# Designing a minibinder against a Sphingomonas cupin

The target was a Cupin 2 conserved barrel domain-containing protein from an unclassified Sphingomonas, possibly a single domain of it: MTANETRPMAKMTFFRASSNADPGDDMMTIVGMEELDDAQRALLANDAKGAGVVQCLFRDPDPQGFSMVRAWAKSGFMLPRHSHSADCLYYVLAGEMHMGSVVLRAGDGVYVPRDNVYTFTAGPEGMEMLEFRNAASFDMRLRDNDAAHWGRIMESAERHRARWPDELPPSLRG

The starting design was a 65-residue minibinder: SRREEIVAELTPAQRKLFERMGREFMERVREEGDDSSPETLDERFLELFQVRLALMGSASEFEKR

A model of the two together, with the target as the first chain:
């Protein structure tokens, strides 16, 4: 059995947050848009503008290698239910991640295995987190057609989206 | 015109993403035998692109003052 013989040039690599790199061209592919209605697609395309921010810290050139990003979900941003084709470890750096009644704060985290359907909401000051995945290219499959949940997404976006353009990350708010 | 409005505001990095996503989208259209009109396909692509930007916005947002 040969493991990882497709990485002949693997080398120790430093990365720095100050490089502030964008997430990369093909890191995440969104699938399932056709399962949404016009209002749901319009909300994601137009009303959620600026709600999610991603800084790529490390991305293996091998699509099946590791990746790590620093993500910032702005105040009150609520995702549709979805799954990914890769496993993910979330680690909260600042602010709050709300998953149902569970509130995760700095130092807390959650493991979400591939294909597990989930969602979260950023707390009132937003949230910053690390996302570690065992893939450098993966999907985000939209799995939500529940009108009640979409109603909550829309209400939260309406309440918060005017604030998002000038919002600061929770780590800078103190 | 909607396409033009979107493209006019893109950063260089976002423009590269736009072009890559456009190529990948059209490859899927071809592979799936989708015979929708060019206008419909363009609308679908622009929605997909804007969602991608909304969910994975530019790291430059971390540098706002």

The site on the target combined a loop from N20 to D26, helical residues including M33, E34 and R41 to A48, and strand residues including G52 to Q55, R70 and W72. The binder met it mainly with helix 3, helix 4 and the loop between them, while helix 2 lay alongside.

Every structure and outcome here came from prediction, not from an assay. Each mutant was made from, and compared with, the best design up to that point, called the working design. Substitutions always refer to the binder.

## 1. V51I and A54S

Predicted affinity after V51I and A54S stood above that of the starting design. Both positions lay in helix 3. V51 had rested against target M33, L44 and A45, and the larger isoleucine also reached target R41. Serine kept the alanine's contact with target A48 and its backbone hydrogen bond to target G52, while its hydroxyl added a bond to the backbone of target L44. Either addition could have helped, despite a lost salt bridge between binder E9 and target K49. This mutant became the working design.

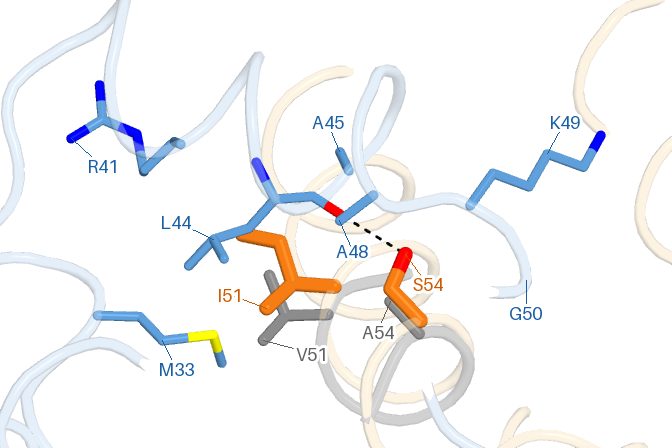
V51I and A54S beside target M33, R41, L44, A45 and A48, with old side chains gray, new ones orange and target residues blue. Each close-up shows one of several predicted models, with close polar atoms joined by dashes; the text counts only contacts that most of the models share.

## 2. S54A

On this prediction, S54A would make binding weaker. Alanine still touched target A48 and bonded to target G52 through the backbone, but could not hydrogen-bond to target L44. Binder T11 also lost its bond to target D22. Because I51 stayed in place, this reversal showed that the serine contributed in its own right, probably through its hydroxyl. S54 was retained.

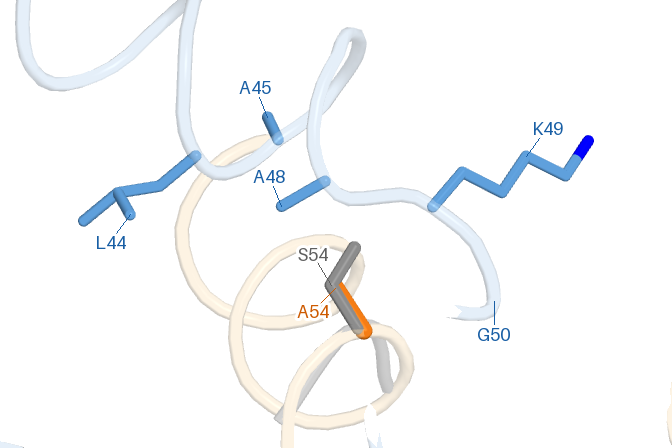
S54A near target L44, A45 and A48.

## 3. L55W and S58D

With L55W and S58D, binding was expected to decrease relative to the working design. In helix 3, tryptophan kept the leucine's contacts with target F77 and M140 and extended to target A48 and L79. In the following loop, aspartate gave up the serine's hydrogen bond to target D22 and only grazed target V53. An acid is a poor partner for another acid, although the bulky tryptophan may equally have been responsible. Neither was kept.

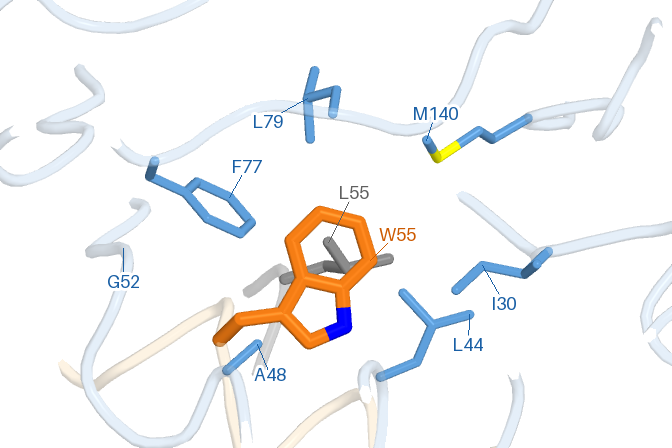
L55W among target A48, F77, L79 and M140.

## 4. S58T and F62I

According to the prediction, the S58T and F62I mutant bound far worse than the working design. The complex could not be modelled reliably, so only the old contacts offered clues. S58 had bonded to target D22, and F62 in helix 4 had spread across target V53, Q55, R70 and W72. Isoleucine may have covered that surface less well than a flat ring, or threonine's extra methyl may have crowded the loop. The pair was discarded.

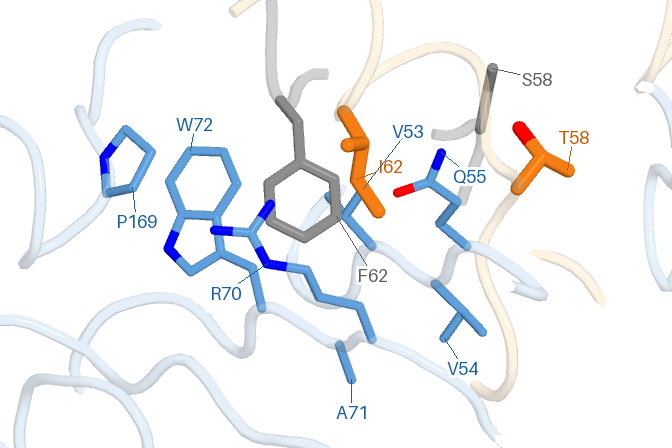
F62I and S58T with target V53, Q55, R70 and W72.

## 5. A59M and E63M

A59M with E63M was expected to weaken binding greatly, and no dependable placement emerged. At the start of helix 4, A59 had nestled against target N20 and Q55, with its backbone bonded to the target's N20–D22 stretch. E63 had hydrogen-bonded to target N20. Methionine plausibly needed too much room at the first position and made a poor polar partner at the second. Both were dropped.

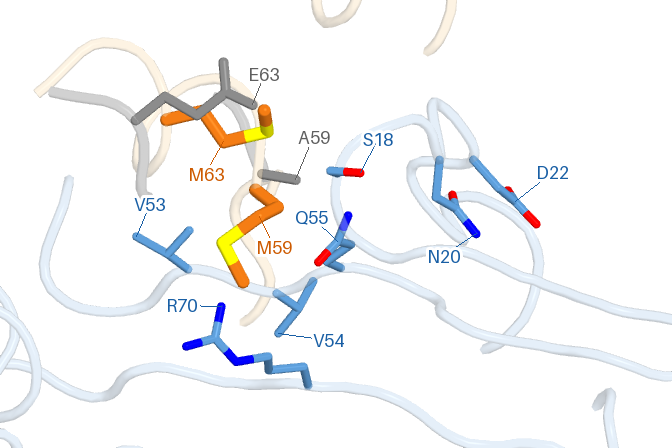
A59M and E63M near target N20, D22 and Q55.

## 6. L17W

L17W was likely, on this prediction, to be about neutral for binding. The leucine in helix 2 had touched target D25. Tryptophan did too, and also met target P23 and hydrogen-bonded to its backbone. However, binder R20 lost a bond to the backbone of target D25, and binder R28 lost a salt bridge to target E34. Gains and losses may have cancelled, and the working design kept its leucine.

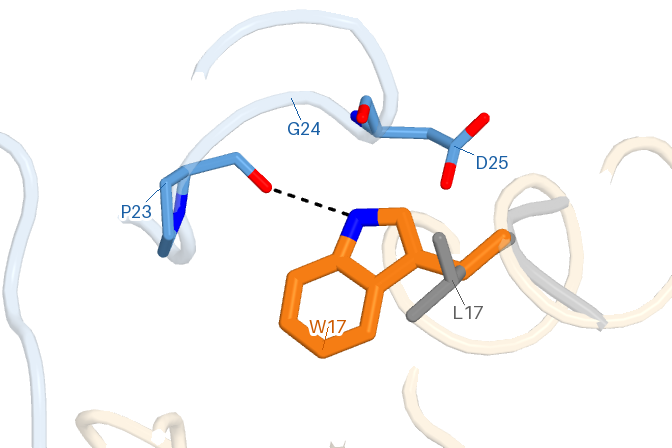
L17W beside target P23, G24 and D25.

## 7. E32R

Computed affinity after E32R stood above that of the working design. The glutamate in helix 2 had made no lasting contact with the target, whereas arginine formed a salt bridge with target E34. With nothing else altered, the likely explanation was that a long, positive side chain suited this acidic neighbor. R32 joined I51 and S54 in the working design.

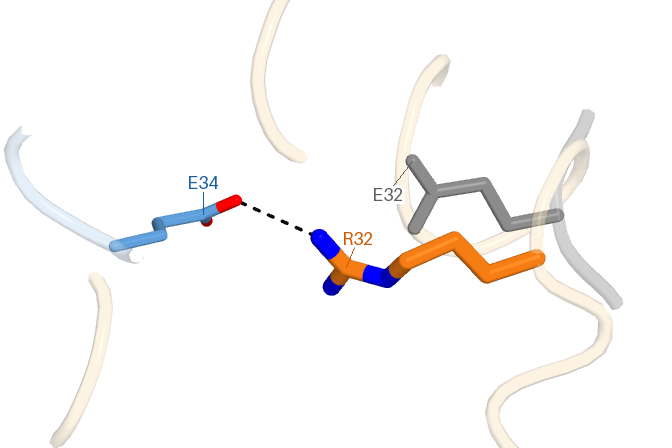
E32R and target E34.

## 8. G57D

On this prediction, G57D would make binding much weaker. G57, in the loop between helices 3 and 4, had made backbone hydrogen bonds with target G52 and V54. With aspartate there, the binder's position became uncertain. Glycine fits tight spaces and adopts backbone angles that other residues resist, and the pairing probably depended on one of those properties. The glycine stayed.

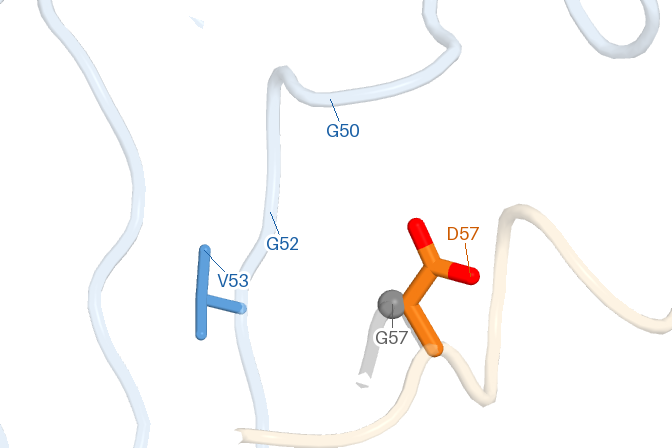
G57D next to target G50, G52 and V53.

## 9. E61R

Once E61R was introduced, binding was expected to fall sharply, and the model gave no trustworthy complex. E61 in helix 4 had leaned on target V53 and formed a salt bridge with target K74. Arginine presumably replaced that attraction with repulsion, so the glutamate was retained. The same charge reversal had helped at position 32, but there the neighbor was an acid.

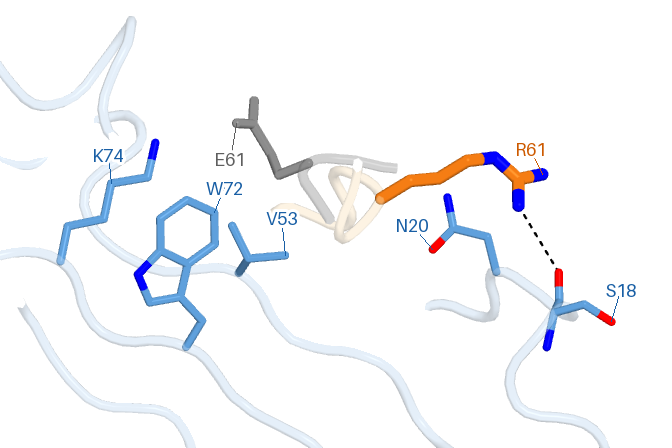
E61R with target V53, W72 and K74.

## 10. Q50E and S54A

According to the prediction, the Q50E and S54A mutant bound far worse than the working design, with no well-defined arrangement. Q50 in helix 3 had lain against target A45, which offered no counter-charge for a glutamate. S54A removed the hydroxyl that bonded to target L44 and had already been unfavorable alone, so the share due to Q50E remained unknown. Neither was adopted.

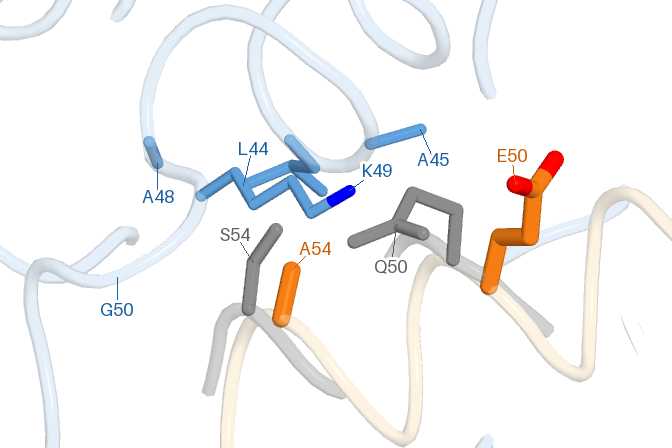
Q50E and S54A near target L44, A45, A48 and K49.

## 11. L55N and E61W

L55N with E61W was expected to weaken binding severely, and the binder could not be placed with confidence. L55 had sat among target I30, F77 and M140, a hydrophobic setting ill suited to asparagine's polar amide. Tryptophan at 61 could not preserve the salt bridge to target K74. Either loss might have sufficed, and the working design was unchanged.

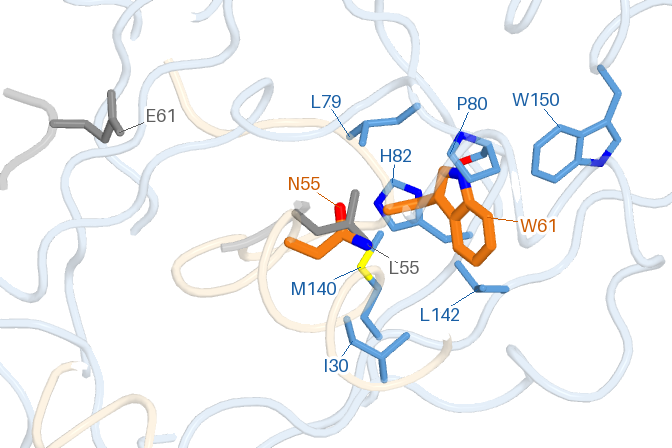
L55N and E61W laid onto the earlier design's pose, with target I30, L79 and M140 among the residues drawn.

## 12. L53T and S54A

The combination of L53T and S54A was predicted to be strongly detrimental to binding. L53 in helix 3 had only brushed target G52, and threonine made no persistent contact. Alanine at 54 lost both the bond to target L44 and the contact with target A48, while binder I51 no longer reached target R41. Threonine favors helices less than leucine does and may have compounded the loss of the serine. Both were set aside.

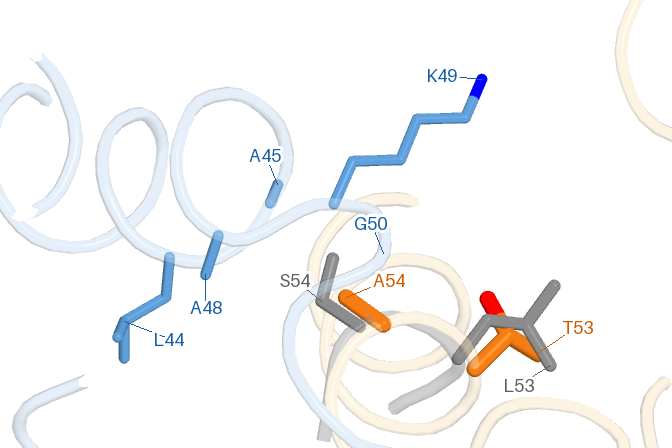
L53T and S54A by target L44, A45 and A48.

## 13. I51M and R52M

Predicted affinity after I51M and R52M stood far below that of the working design, and the binding geometry was unresolved. I51 had fitted against target M33, R41, L44 and A45. Its neighbor R52 had touched target I30 and bonded to the backbone of target M28. Flexible methionine might have fitted less snugly than branched isoleucine, and it lacked arginine's hydrogen-bond donors. The pair was not kept.

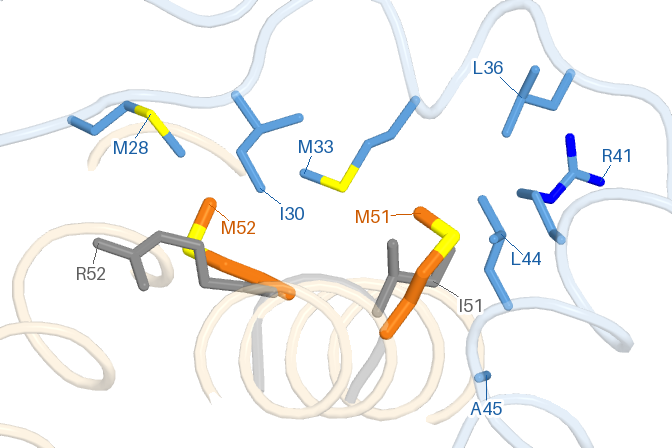
I51M and R52M laid onto the earlier design's pose, near target M28, I30, M33, R41 and L44.

## 14. F25I and S54M

On this prediction, F25I with S54M would make binding much weaker. F25 in helix 2 had scarcely reached target E34, and isoleucine had no stable partner. Methionine at 54 touched target L44, A48 and F77 but lost the serine's bonds to target L44 and G52. Binder L55 parted from target F77, and binder M56 from target M28 and V54. Although backbone bonds to target V54 appeared further along, the larger residue seemed to have displaced this segment. F25I was not tested alone, and neither was carried forward.

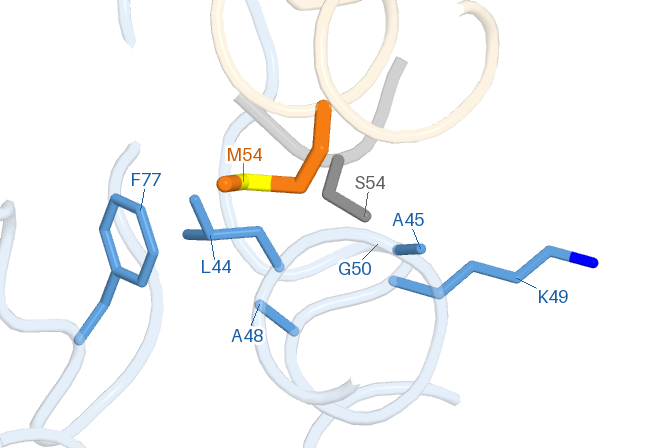
S54M among target L44, A48 and F77.

## 15. T11S and R20V

With T11S and R20V, binding was expected to decrease. T11, in the loop before helix 2, had hydrogen-bonded to target D22, a bond that serine did not maintain despite its hydroxyl. Valine at 20 still touched target D25 but lost the arginine's salt bridge and its bond to that residue's backbone. Both substitutions thus removed polar links to an acidic target loop, which probably explained the decline. T11 and R20 remained.

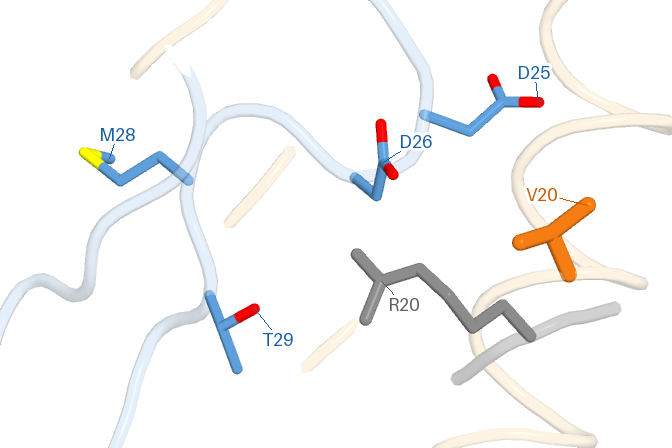
R20V facing target D25 and D26.

## 16. E47N and R65Q

According to the prediction, the E47N and R65Q mutant bound far worse than the working design and yielded no credible complex. E47 in helix 3 had lain along target R41 and formed a salt bridge with it, which the shorter, neutral asparagine could not do. The terminal R65 had no regular target contact, making E47N the likelier cause, though it was not isolated. Both were rejected.

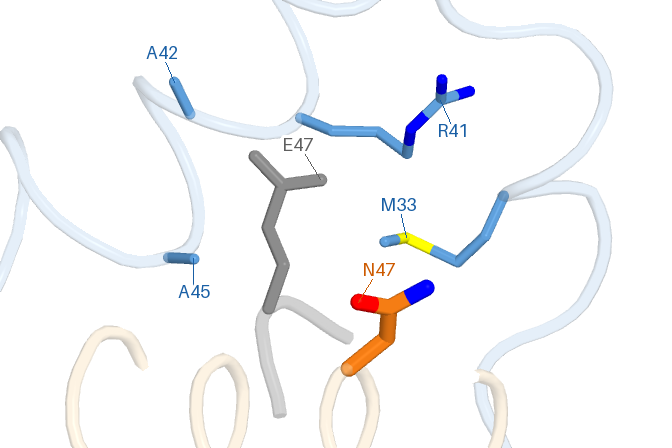
E47N near target M33, R41, A42 and A45.

## 17. S54A

S54A, now in a design carrying R32, was expected to weaken binding greatly. As before, alanine preserved the contacts with target A48 and G52 but lost the bond to target L44, and binder T11 let go of target D22. The contacts did not explain why the penalty was larger this time. The serine was again retained.

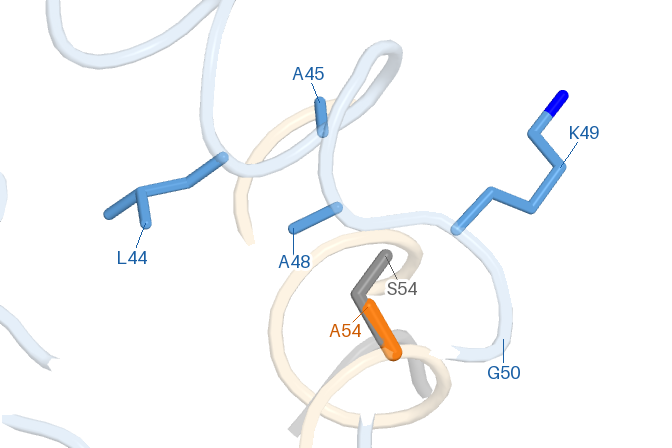
S54A alongside target L44, A45 and A48.

## 18. L17A and E63N

The combination of L17A and E63N was predicted to be strongly beneficial for binding. Alanine in helix 2 still touched target D25. Asparagine in helix 4 kept the hydrogen bond to target N20, with less surrounding contact than glutamate had made. Binder F62 gained contact with target E128, while binder R52 lost its bond to target M28. Smaller side chains, or one less negative charge, may have let the binder settle better, but the contacts did not clearly account for so large a gain or say which substitution produced it. Both were kept.

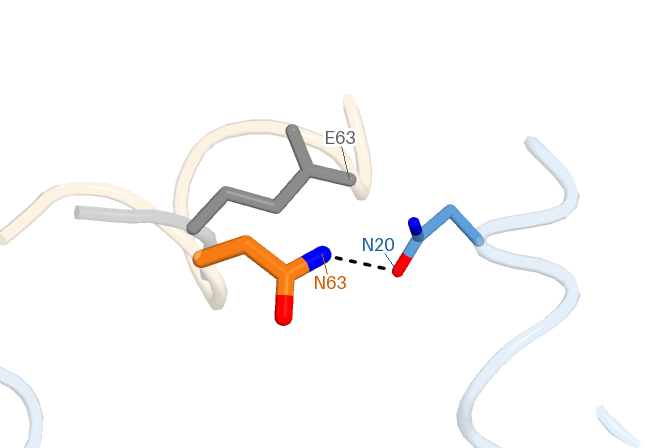
E63N and target N20.

## What this target wants from a binder

The best design carried L17A, E32R, V51I, A54S and E63N, and its predicted binding was far better than that of the starting design: SRREEIVAELTPAQRKAFERMGREFMERVRERGDDSSPETLDERFLELFQIRLSLMGSASEFNKR

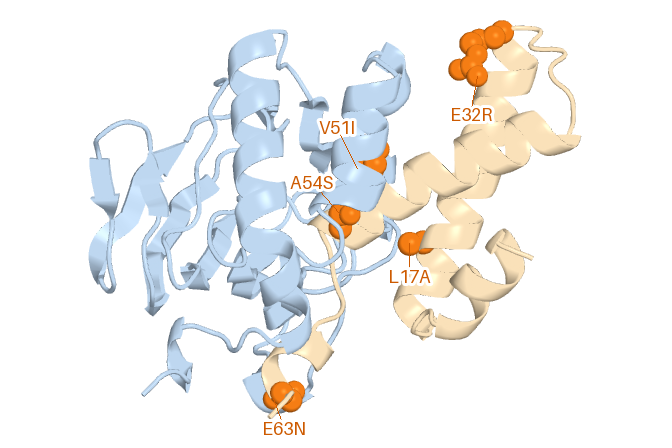
The final complex, with the target pale blue, the binder pale orange and the side chains that differ from the start as orange spheres.

The predictions favored an interface centered on binder positions 47 to 63. Single substitutions gave the firmest evidence: serine at 54 to bond with the backbone of target L44, glycine at 57 to pair with target G52 and V54, glutamate at 61 opposite target K74, and arginine at 32 opposite target E34.

Paired substitutions and the modelled contacts suggested the rest. The favored design placed isoleucine at 51 against target M33, L44 and A45, leucine at 55 against target F77 and M140, and phenylalanine at 62 across target V53, R70 and W72. It matched charges, with E47 facing target R41 and R20 facing target D25. Small residues served the target's N20–D25 stretch: T11, A17, S58, A59 and N63.

The predictions argued against losing the hydroxyl at 54, adding a side chain at 57 or reversing the charge at 61. More tentatively, they disfavored a polar residue at 55 and an acid at 58. Extra bulk was no dependable route to better predicted binding, since tryptophan at 17 brought no net gain and mutants with larger residues at 54, 55 or 59 all fared worse.